Researcher: A methionine sits on a helix amid charged neighbours at this site on our target, a TraR/DksA family transcriptional regulator from Shewanella.

The target sequence is: MNQQDTRARLSQIEQQLREDLAVELLEHQFNDEQLSCIQKMDLSNLIDYMSEIKHAGSCLFEKLMRLDAAYCQLELGLYGLCSDCESDIEPQRLSADPTEQRCHICAIRYKNEHRHELRLNH

The binder, a nanobody, starts as: QVQLQESGGGLVQPGGSLRLSCAASGFTIKYAMLSWVRQAPGEGREWVSSIQVPGDSIYYADSVKGRFTIARDNVKNTLYLLMDSLKSDDTAVYYCARPSSSRSGTSWGQGTQVTVSS

The two are predicted to dock like this:
């Protein structure tokens, strides 16, 4: 999969996640003007902003972090490498989720080693 | 405003060790991807190491694996690069960087000079 196709897939995910964020923030009493400002933020700054307003525990926040990591990995030439073992991430995993950070084995190992931390993020 | 400030560089003999620090302000490093990048005289920038979330994923360039360790202290909002077994080829200006999405540019520190010479 070439870099242009991957960027297009990440852009589609970003659009969906930003739409999901707008719905969630409206539920937390944000008005349209606040939402407009938030949606104009660069993704890295958006993540920092969400952590400042104590939204860092949400499933949406984790998805945005994985998206930001994937974009940054593309820029650095690291995209598609497992973060733990540096082997290629399985094509099926990247096809299902282009923001995947770990190969199958390392993902299982990570979940087992960080079970309480992962549960707290939900 | 996002700011990154490196320190801890200096002159060291081959085989020596150094610890570089990158103090961050204007954002929390806890949720950011952060990188060390170096530039030797007359060379382009060379990526050295990165740390990111979720789960503190860590990457090293082949040229530094086993010798360098990236770490972060979320309380002090500071990124570190622990460099052991230094070689003359490690001589460079070392930069701390916060890569960004495709919509904006990377934030860089001012750099800190590391010189390895006998």
């Amino acid at each position: 999969m070439n870099q242009q196709d991957t960027r297009a897939r990440l852009s589609q995910i970003e659009q969906q996640l930003r739409e999901d964020l707008a719905v969630e923030l409206l539920e937390h009493q944000f008005n349209d003007e606040q939402l407009s400002c938030i949606q104009k933020m660069d993704l890295s700054n958006l993540i920092d902003y969400m952590s400042e307003i104590k939204h860092a525990g949400s499933c949406l926040f984790e998805k945005l972090m994985r998206l930001d990591a994937a974009y940054c990995q593309l820029e650095l030439g690291l995209y598609g490498l497992c973060s733990d073992c540096e082997s290629d991430i399985e094509p099926q995993r990247l096809s299902a989720d282009p923001t995947e950070q770990r190969c199958h084995i390392c993902a299982i190992r990570y979940k087992n080693e960080h079970r309480h931390e992962l549960r707290l993020n939900h | 405003q996002v700011q990154l400030q490196e320190s801890g560089g200096g002159l060291v003999q081959p085989g020596g060790s150094l610890r570089l620090s990158c103090a961050a302000s204007g954002f929390t490093i806890k949720y950011a991807m952060l990188s060390w990048v170096r530039q030797a005289p007359g060379e382009g920038r060379e990526w050295v190491s990165s740390i990111q979330v979720p789960g503190d994923s860590i990457y090293y360039a082949d040229s530094v694996k086993g010798r360098f360790t990236i770490a972060r202290d979320n309380v002090k909002n500071t990124l570190y690069l622990l460099m052991d077994s230094l070689k003359s080829d490690d001589t460079a200006v070392y930069y701390c960087a916060r890569p960004s999405s495709s919509r904006s540019g990377t934030s860089w520190g001012q750099g800190t000079q590391v010189t390895v010479s006998s």

Modeller: Everything I say about structures and binding comes from computed predictions, not measurements. Residues are numbered sequentially along each chain, without an antibody scheme. Each candidate is made from, and compared with, the template, meaning the best design so far.

Researcher: In the binder's CDR1, the backbone of T28 hydrogen-bonds to target D48. Would T to S at position 28 strengthen the predicted grip?

Modeller: No, predicted binding stays roughly where it was, and the template is unchanged. S28 keeps that bond, probably because a backbone contact has little need of threonine's methyl group.

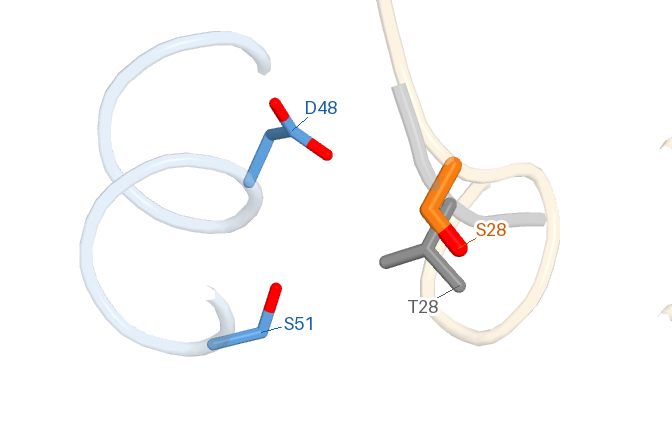
T to S at position 28 near target D48 and S51, with the old side chain gray, the new one orange and target residues blue. Throughout, dashed lines are the polar contacts of just the one model drawn; a bond that most other predictions lack is treated as absent in the text.

Researcher: In CDR3, R103 grazes target E14 and D42, while S104 rests against D42 and hydrogen-bonds to it. Good or bad: R to K at position 103 with S to N at position 104?

Modeller: Neither, in the predictions, so neither is kept. K103 has no lasting target contact, and N104 still bonds to D42. Preserving charge and polarity may explain the tolerance.

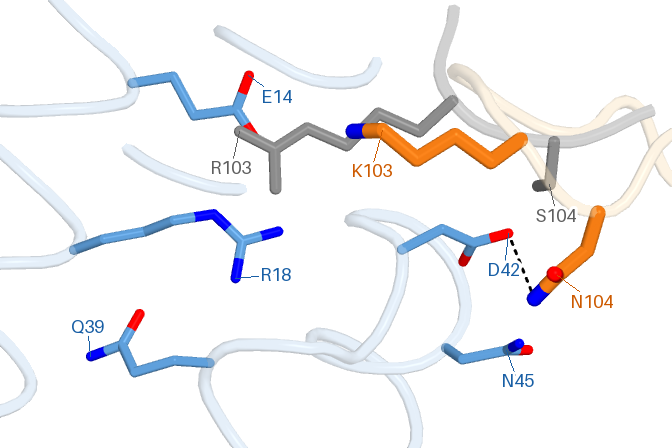
R to K at position 103 and S to N at position 104, near target E14, R18 and D42.

Researcher: Binder Y31 in CDR1 lies against target S51, A56, F61 and that methionine, M65. In CDR2, S50 skims target L76 and L78. How would you label Y to G at position 31 with S to D at position 50: beneficial, detrimental or neutral?

Modeller: Strongly detrimental as modelled, with no reliable binding pose, so the template stands. Glycine removes a ring from a largely hydrophobic patch, and aspartate puts charge near leucines. Either could be responsible.

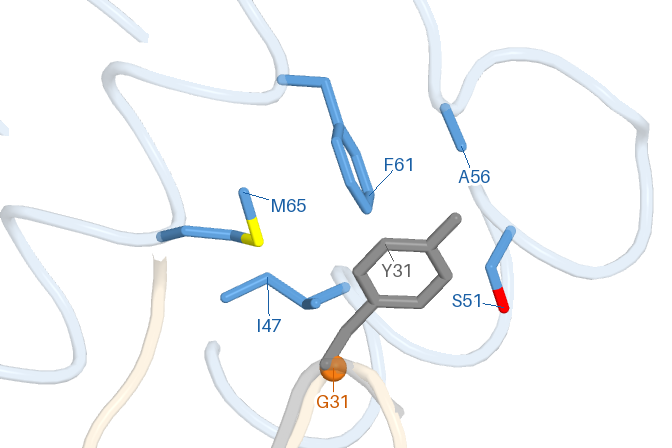
Y to G at position 31, laid onto the earlier design's pose, near target S51, A56, F61 and M65.

Researcher: Binder T28 has its backbone bond to target D48, and G55 in CDR2 only brushes target R102 and Y110. Does T to N at position 28 with G to D at position 55 make a better or a worse binder?

Modeller: A far better one by prediction, and it becomes the template. N28 keeps the backbone bond. D55 forms salt bridges with target R66 and R102, and both hydrogen-bonds to and leans on Y110. Pairing with those arginines plausibly outweighs repulsion from nearby target E62, although this candidate doesn't separate the mutations.

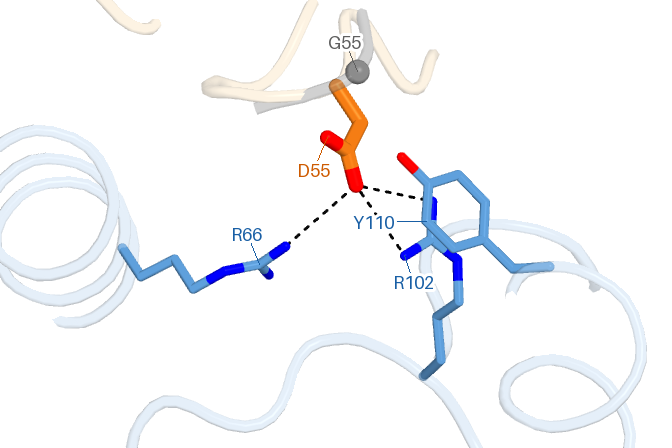
G to D at position 55, with target R66, R102 and Y110.

Researcher: Binder Y31 covers the patch around target M65, and S100 in CDR3 hardly reaches target S44 and E75. Is Y to K at position 31 with S to D at position 100 an upgrade?

Modeller: No, it's a large predicted downgrade, with no convincing pose, and both are dropped. Lysine may be a poor substitute for an aromatic ring, and aspartate may repel target E75.

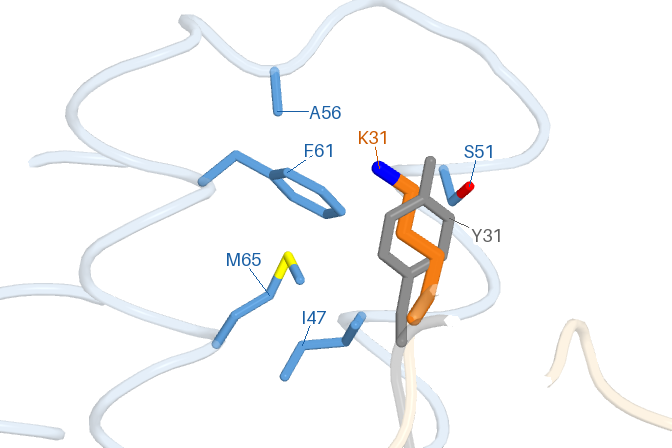
Y to K at position 31, with target I47, F61 and M65.

Researcher: Binder S100 still has those faint contacts. Does S to G at position 100 damage the interface?

Modeller: No, it is predicted to benefit binding, and joins the template. G100 only grazes target Y71, C72 and E75, but the backbones of binder R103 and S104 now hydrogen-bond to target D42. Glycine's flexibility may let CDR3 settle more comfortably.

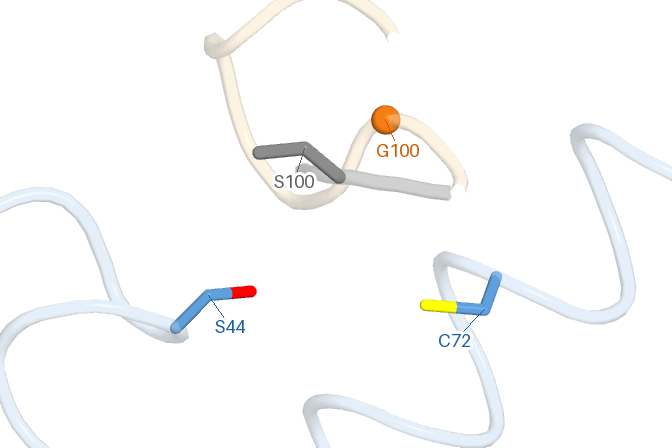
S to G at position 100, with target S44 and C72.

Researcher: P54 in CDR2 sits against target M65 and R66, and P99 in CDR3 against target C72 and L76. Would P to R at position 54 with P to M at position 99 tighten the modelled grip?

Modeller: No, the modelled grip weakens greatly, so the prolines stay. R54 forms a salt bridge with target E62, while M99 keeps the packing and adds a backbone bond to target S44. However, binder N28, Q52 and V53 lose hydrogen bonds to target D48, Q73 and Q101, respectively. Either proline may be holding its loop in shape.

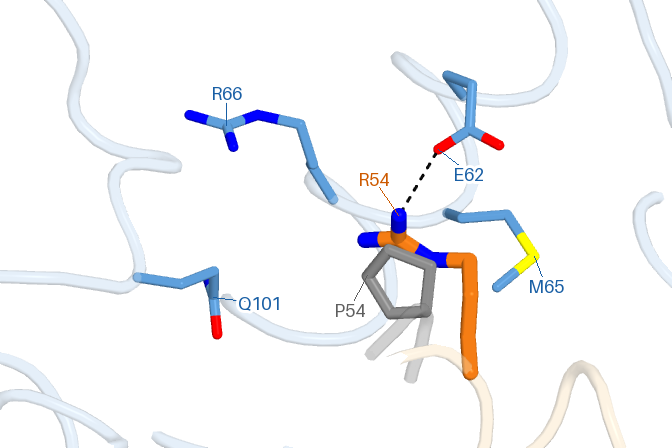
P to R at position 54, with target E62, M65, R66 and Q101.

Researcher: Binder P54 meets target M65 and R66, while D55 engages target R102 and Y110. Good or bad: P to R at position 54 with D to G at position 55?

Modeller: Very bad in the predictions, and the template stands. No trustworthy pose emerges. Losing both proline's rigidity and aspartate's charge could unsettle CDR2.

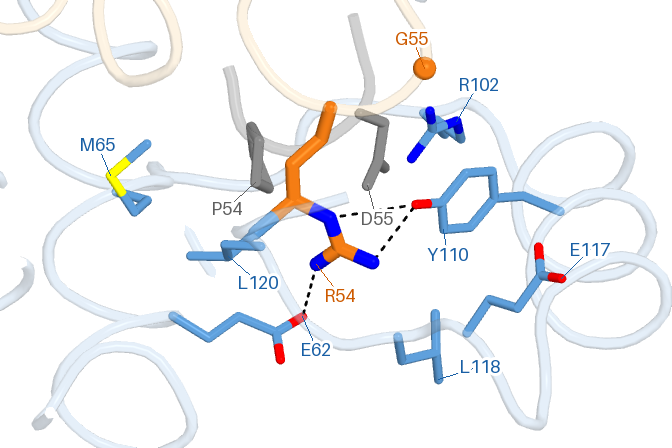
P to R at position 54 and D to G at position 55, with target E62, M65, R102 and Y110.

Researcher: F27 in CDR1 makes only glancing contact with target D48. Is F to R at position 27 beneficial, detrimental or neutral?

Modeller: Highly detrimental by prediction, leaving no dependable pose, so F27 stays. Its target contact doesn't explain this. A phenylalanine here often packs into the nanobody itself, so it may support CDR1.

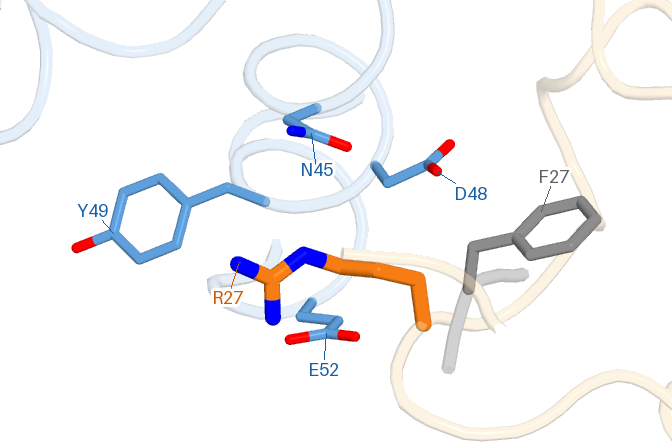
F to R at position 27, with target N45, D48, Y49 and E52.

Researcher: Back to binder P54, against target M65 and R66. Does P to R at position 54 alone give a better or a worse binder?

Modeller: A far worse one as computed, so it is set aside. R54 touches M65 and pairs with target E62, but binder N28, Q52 and V53 again lose their hydrogen bonds. The new salt bridge apparently cannot make up for disturbing the fit that proline allows.

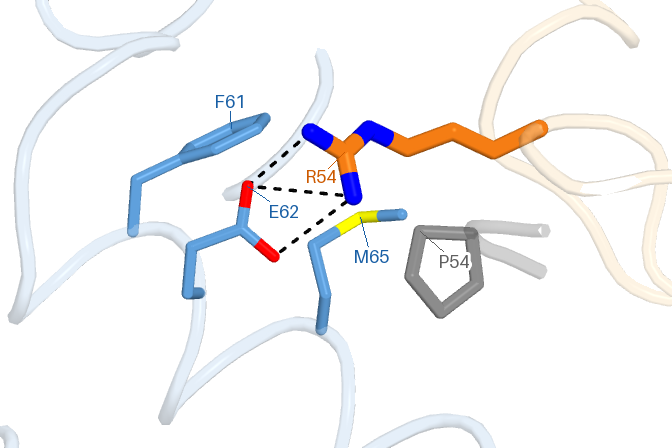
P to R at position 54, with the old binder laid onto the new pose, near target F61, E62 and M65.

Researcher: S57 in CDR2 nestles against target S83 and hydrogen-bonds to it. Is S to D at position 57 an upgrade over the template?

Modeller: No, it's a steep predicted downgrade and isn't kept. D57 retains the S83 contacts and gains a salt bridge with target R102, but lies near target D84, and binder V53 loses its bond to target Q101. Charge repulsion or extra bulk may be the cost.

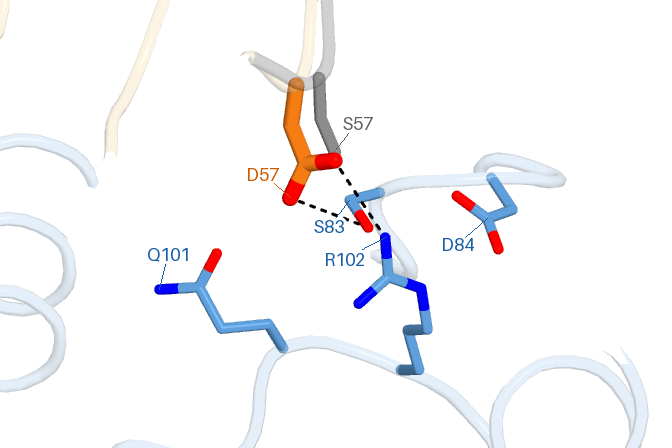
S to D at position 57, with target S83, D84, Q101 and R102.

Researcher: Binder S57 bonds to target S83, and the backbone of binder R103 to target D42. Does S to N at position 57 with R to H at position 103 damage the interface?

Modeller: Yes, binding is expected to suffer, so the template remains. N57 hydrogen-bonds to target S83, Q101 and R102, but H103 makes no stable contact, and binder S104 loses its backbone bond to D42. The CDR3 losses may outweigh the gains, or position 57 may prefer something smaller.

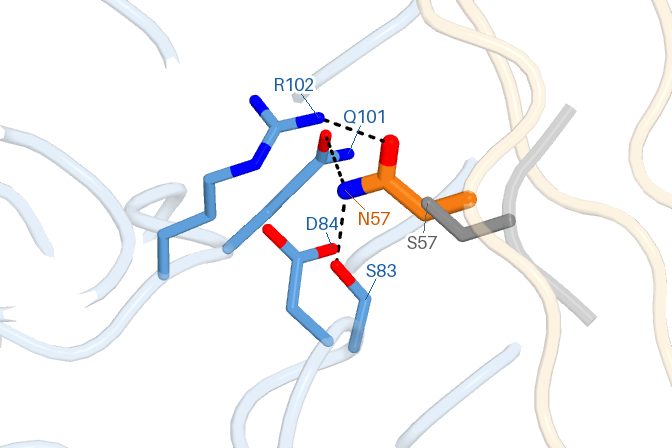
S to N at position 57, with target S83, D84, Q101 and R102.

Researcher: Binder S50 skims target L76 and L78, and S104 bonds to target D42 through both backbone and side chain. Would S to Y at position 50 with S to F at position 104 strengthen the computed grip?

Modeller: No, computed binding stays about level, and neither is carried forward. Y50 lies against target C72, L76 and L78, while F104 touches D42 without hydrogen bonds. Added hydrophobic packing may offset the lost polar contacts.

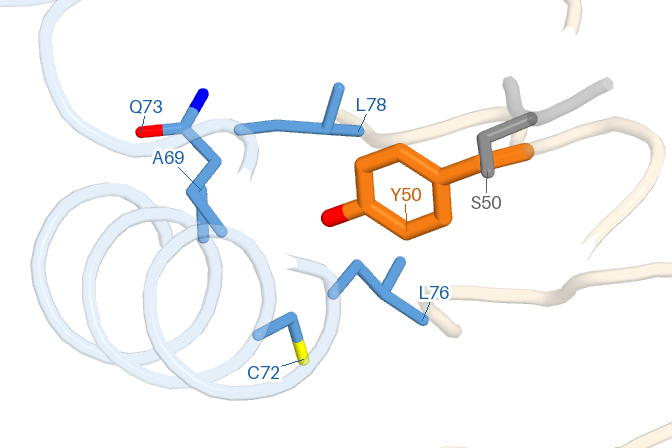
S to Y at position 50, with target C72, L76 and L78.

Researcher: Binder D55 has a salt bridge with target R102 and a hydrogen bond to Y110. Good or bad: D to N at position 55?

Modeller: Very bad as predicted, so D55 stays. N55 gives up both partners and bonds to target S83 instead. Asparagine is similar in size but neutral, which suggests the negative charge is what matters.

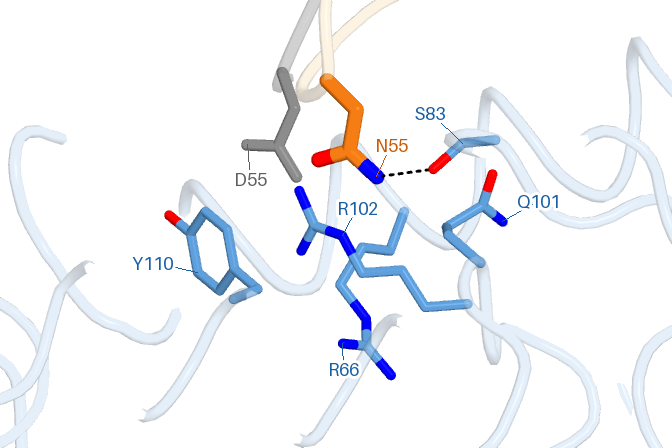
D to N at position 55, with target S83, R102 and Y110.

Researcher: In CDR3, R98 rests on target S44 and hydrogen-bonds to its backbone, while S104 bonds to target D42. Which label fits R to L at position 98 with S to Y at position 104: beneficial, detrimental or neutral?

Modeller: Severely detrimental in the model, and both are dropped. L98 scarcely reaches S44, and Y104 has no persistent contact. An aromatic at 104 is tolerated alongside Y50, so I suspect the loss of arginine, though it isn't isolated.

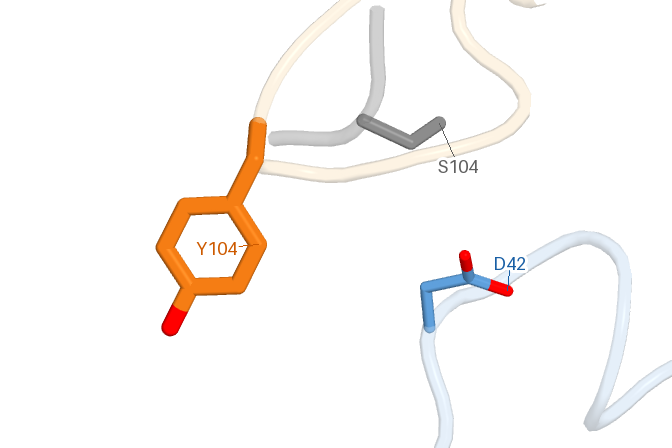
S to Y at position 104, with target D42.

Researcher: Y59 in CDR2 hydrogen-bonds to target Q73 and the L81 backbone, and lies against L78 and S83. Binder G100 grazes target Y71, C72 and E75. Does Y to M at position 59 with G to A at position 100 make a better or a worse binder?

Modeller: A better one by prediction, and it becomes the template. M59 fits against target L81, S83 and E86, and A100 against E75. Binder S57 gains a hydrogen bond to target D84, although CDR3 loses its backbone bonds to target D42. Closer packing may be the reason, but neither mutation can take sole credit.

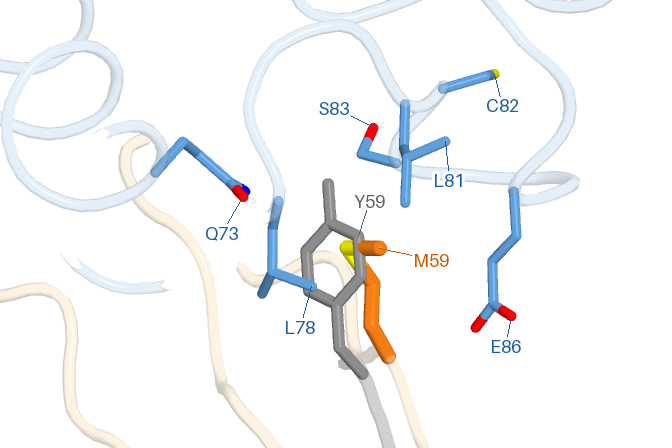
Y to M at position 59, with target Q73, L81, S83 and E86.

Researcher: Which design is best overall?

Modeller: That one, predicted to bind far better than the start. It carries T to N at position 28, G to D at position 55, Y to M at position 59 and, by way of glycine, S to A at position 100.

Its sequence is: QVQLQESGGGLVQPGGSLRLSCAASGFNIKYAMLSWVRQAPGEGREWVSSIQVPDDSIMYADSVKGRFTIARDNVKNTLYLLMDSLKSDDTAVYYCARPASSRSGTSWGQGTQVTVSS

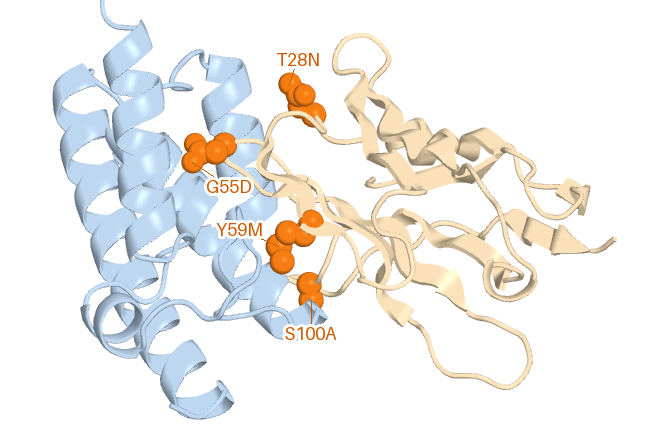
The whole final complex, with the target pale blue, the binder pale orange and side chains that differ from the start as orange spheres.

Researcher: What does this target want from a binder?

Modeller: In CDR2, the predictions favor proline at 54 against target M65, negatively charged aspartate at 55 facing target R102 and Y110, and a small, neutral serine at 57 beside target S83. In CDR1, they favor keeping phenylalanine at 27.

With less certainty, because the evidence comes from paired mutations, they favor an aromatic at 31 on the target's F61 and M65 patch, methionine at 59 and arginine at 98. Glycine or alanine suits position 100, while 28 bonds through its backbone and accepts several small polar residues.

Avoid arginine at 27 or 54, a neutral residue at 55 and aspartate at 57. At both 54 and 57, a new salt bridge comes with much weaker predicted binding, so judge any added charge by its neighbours and by the contacts it displaces.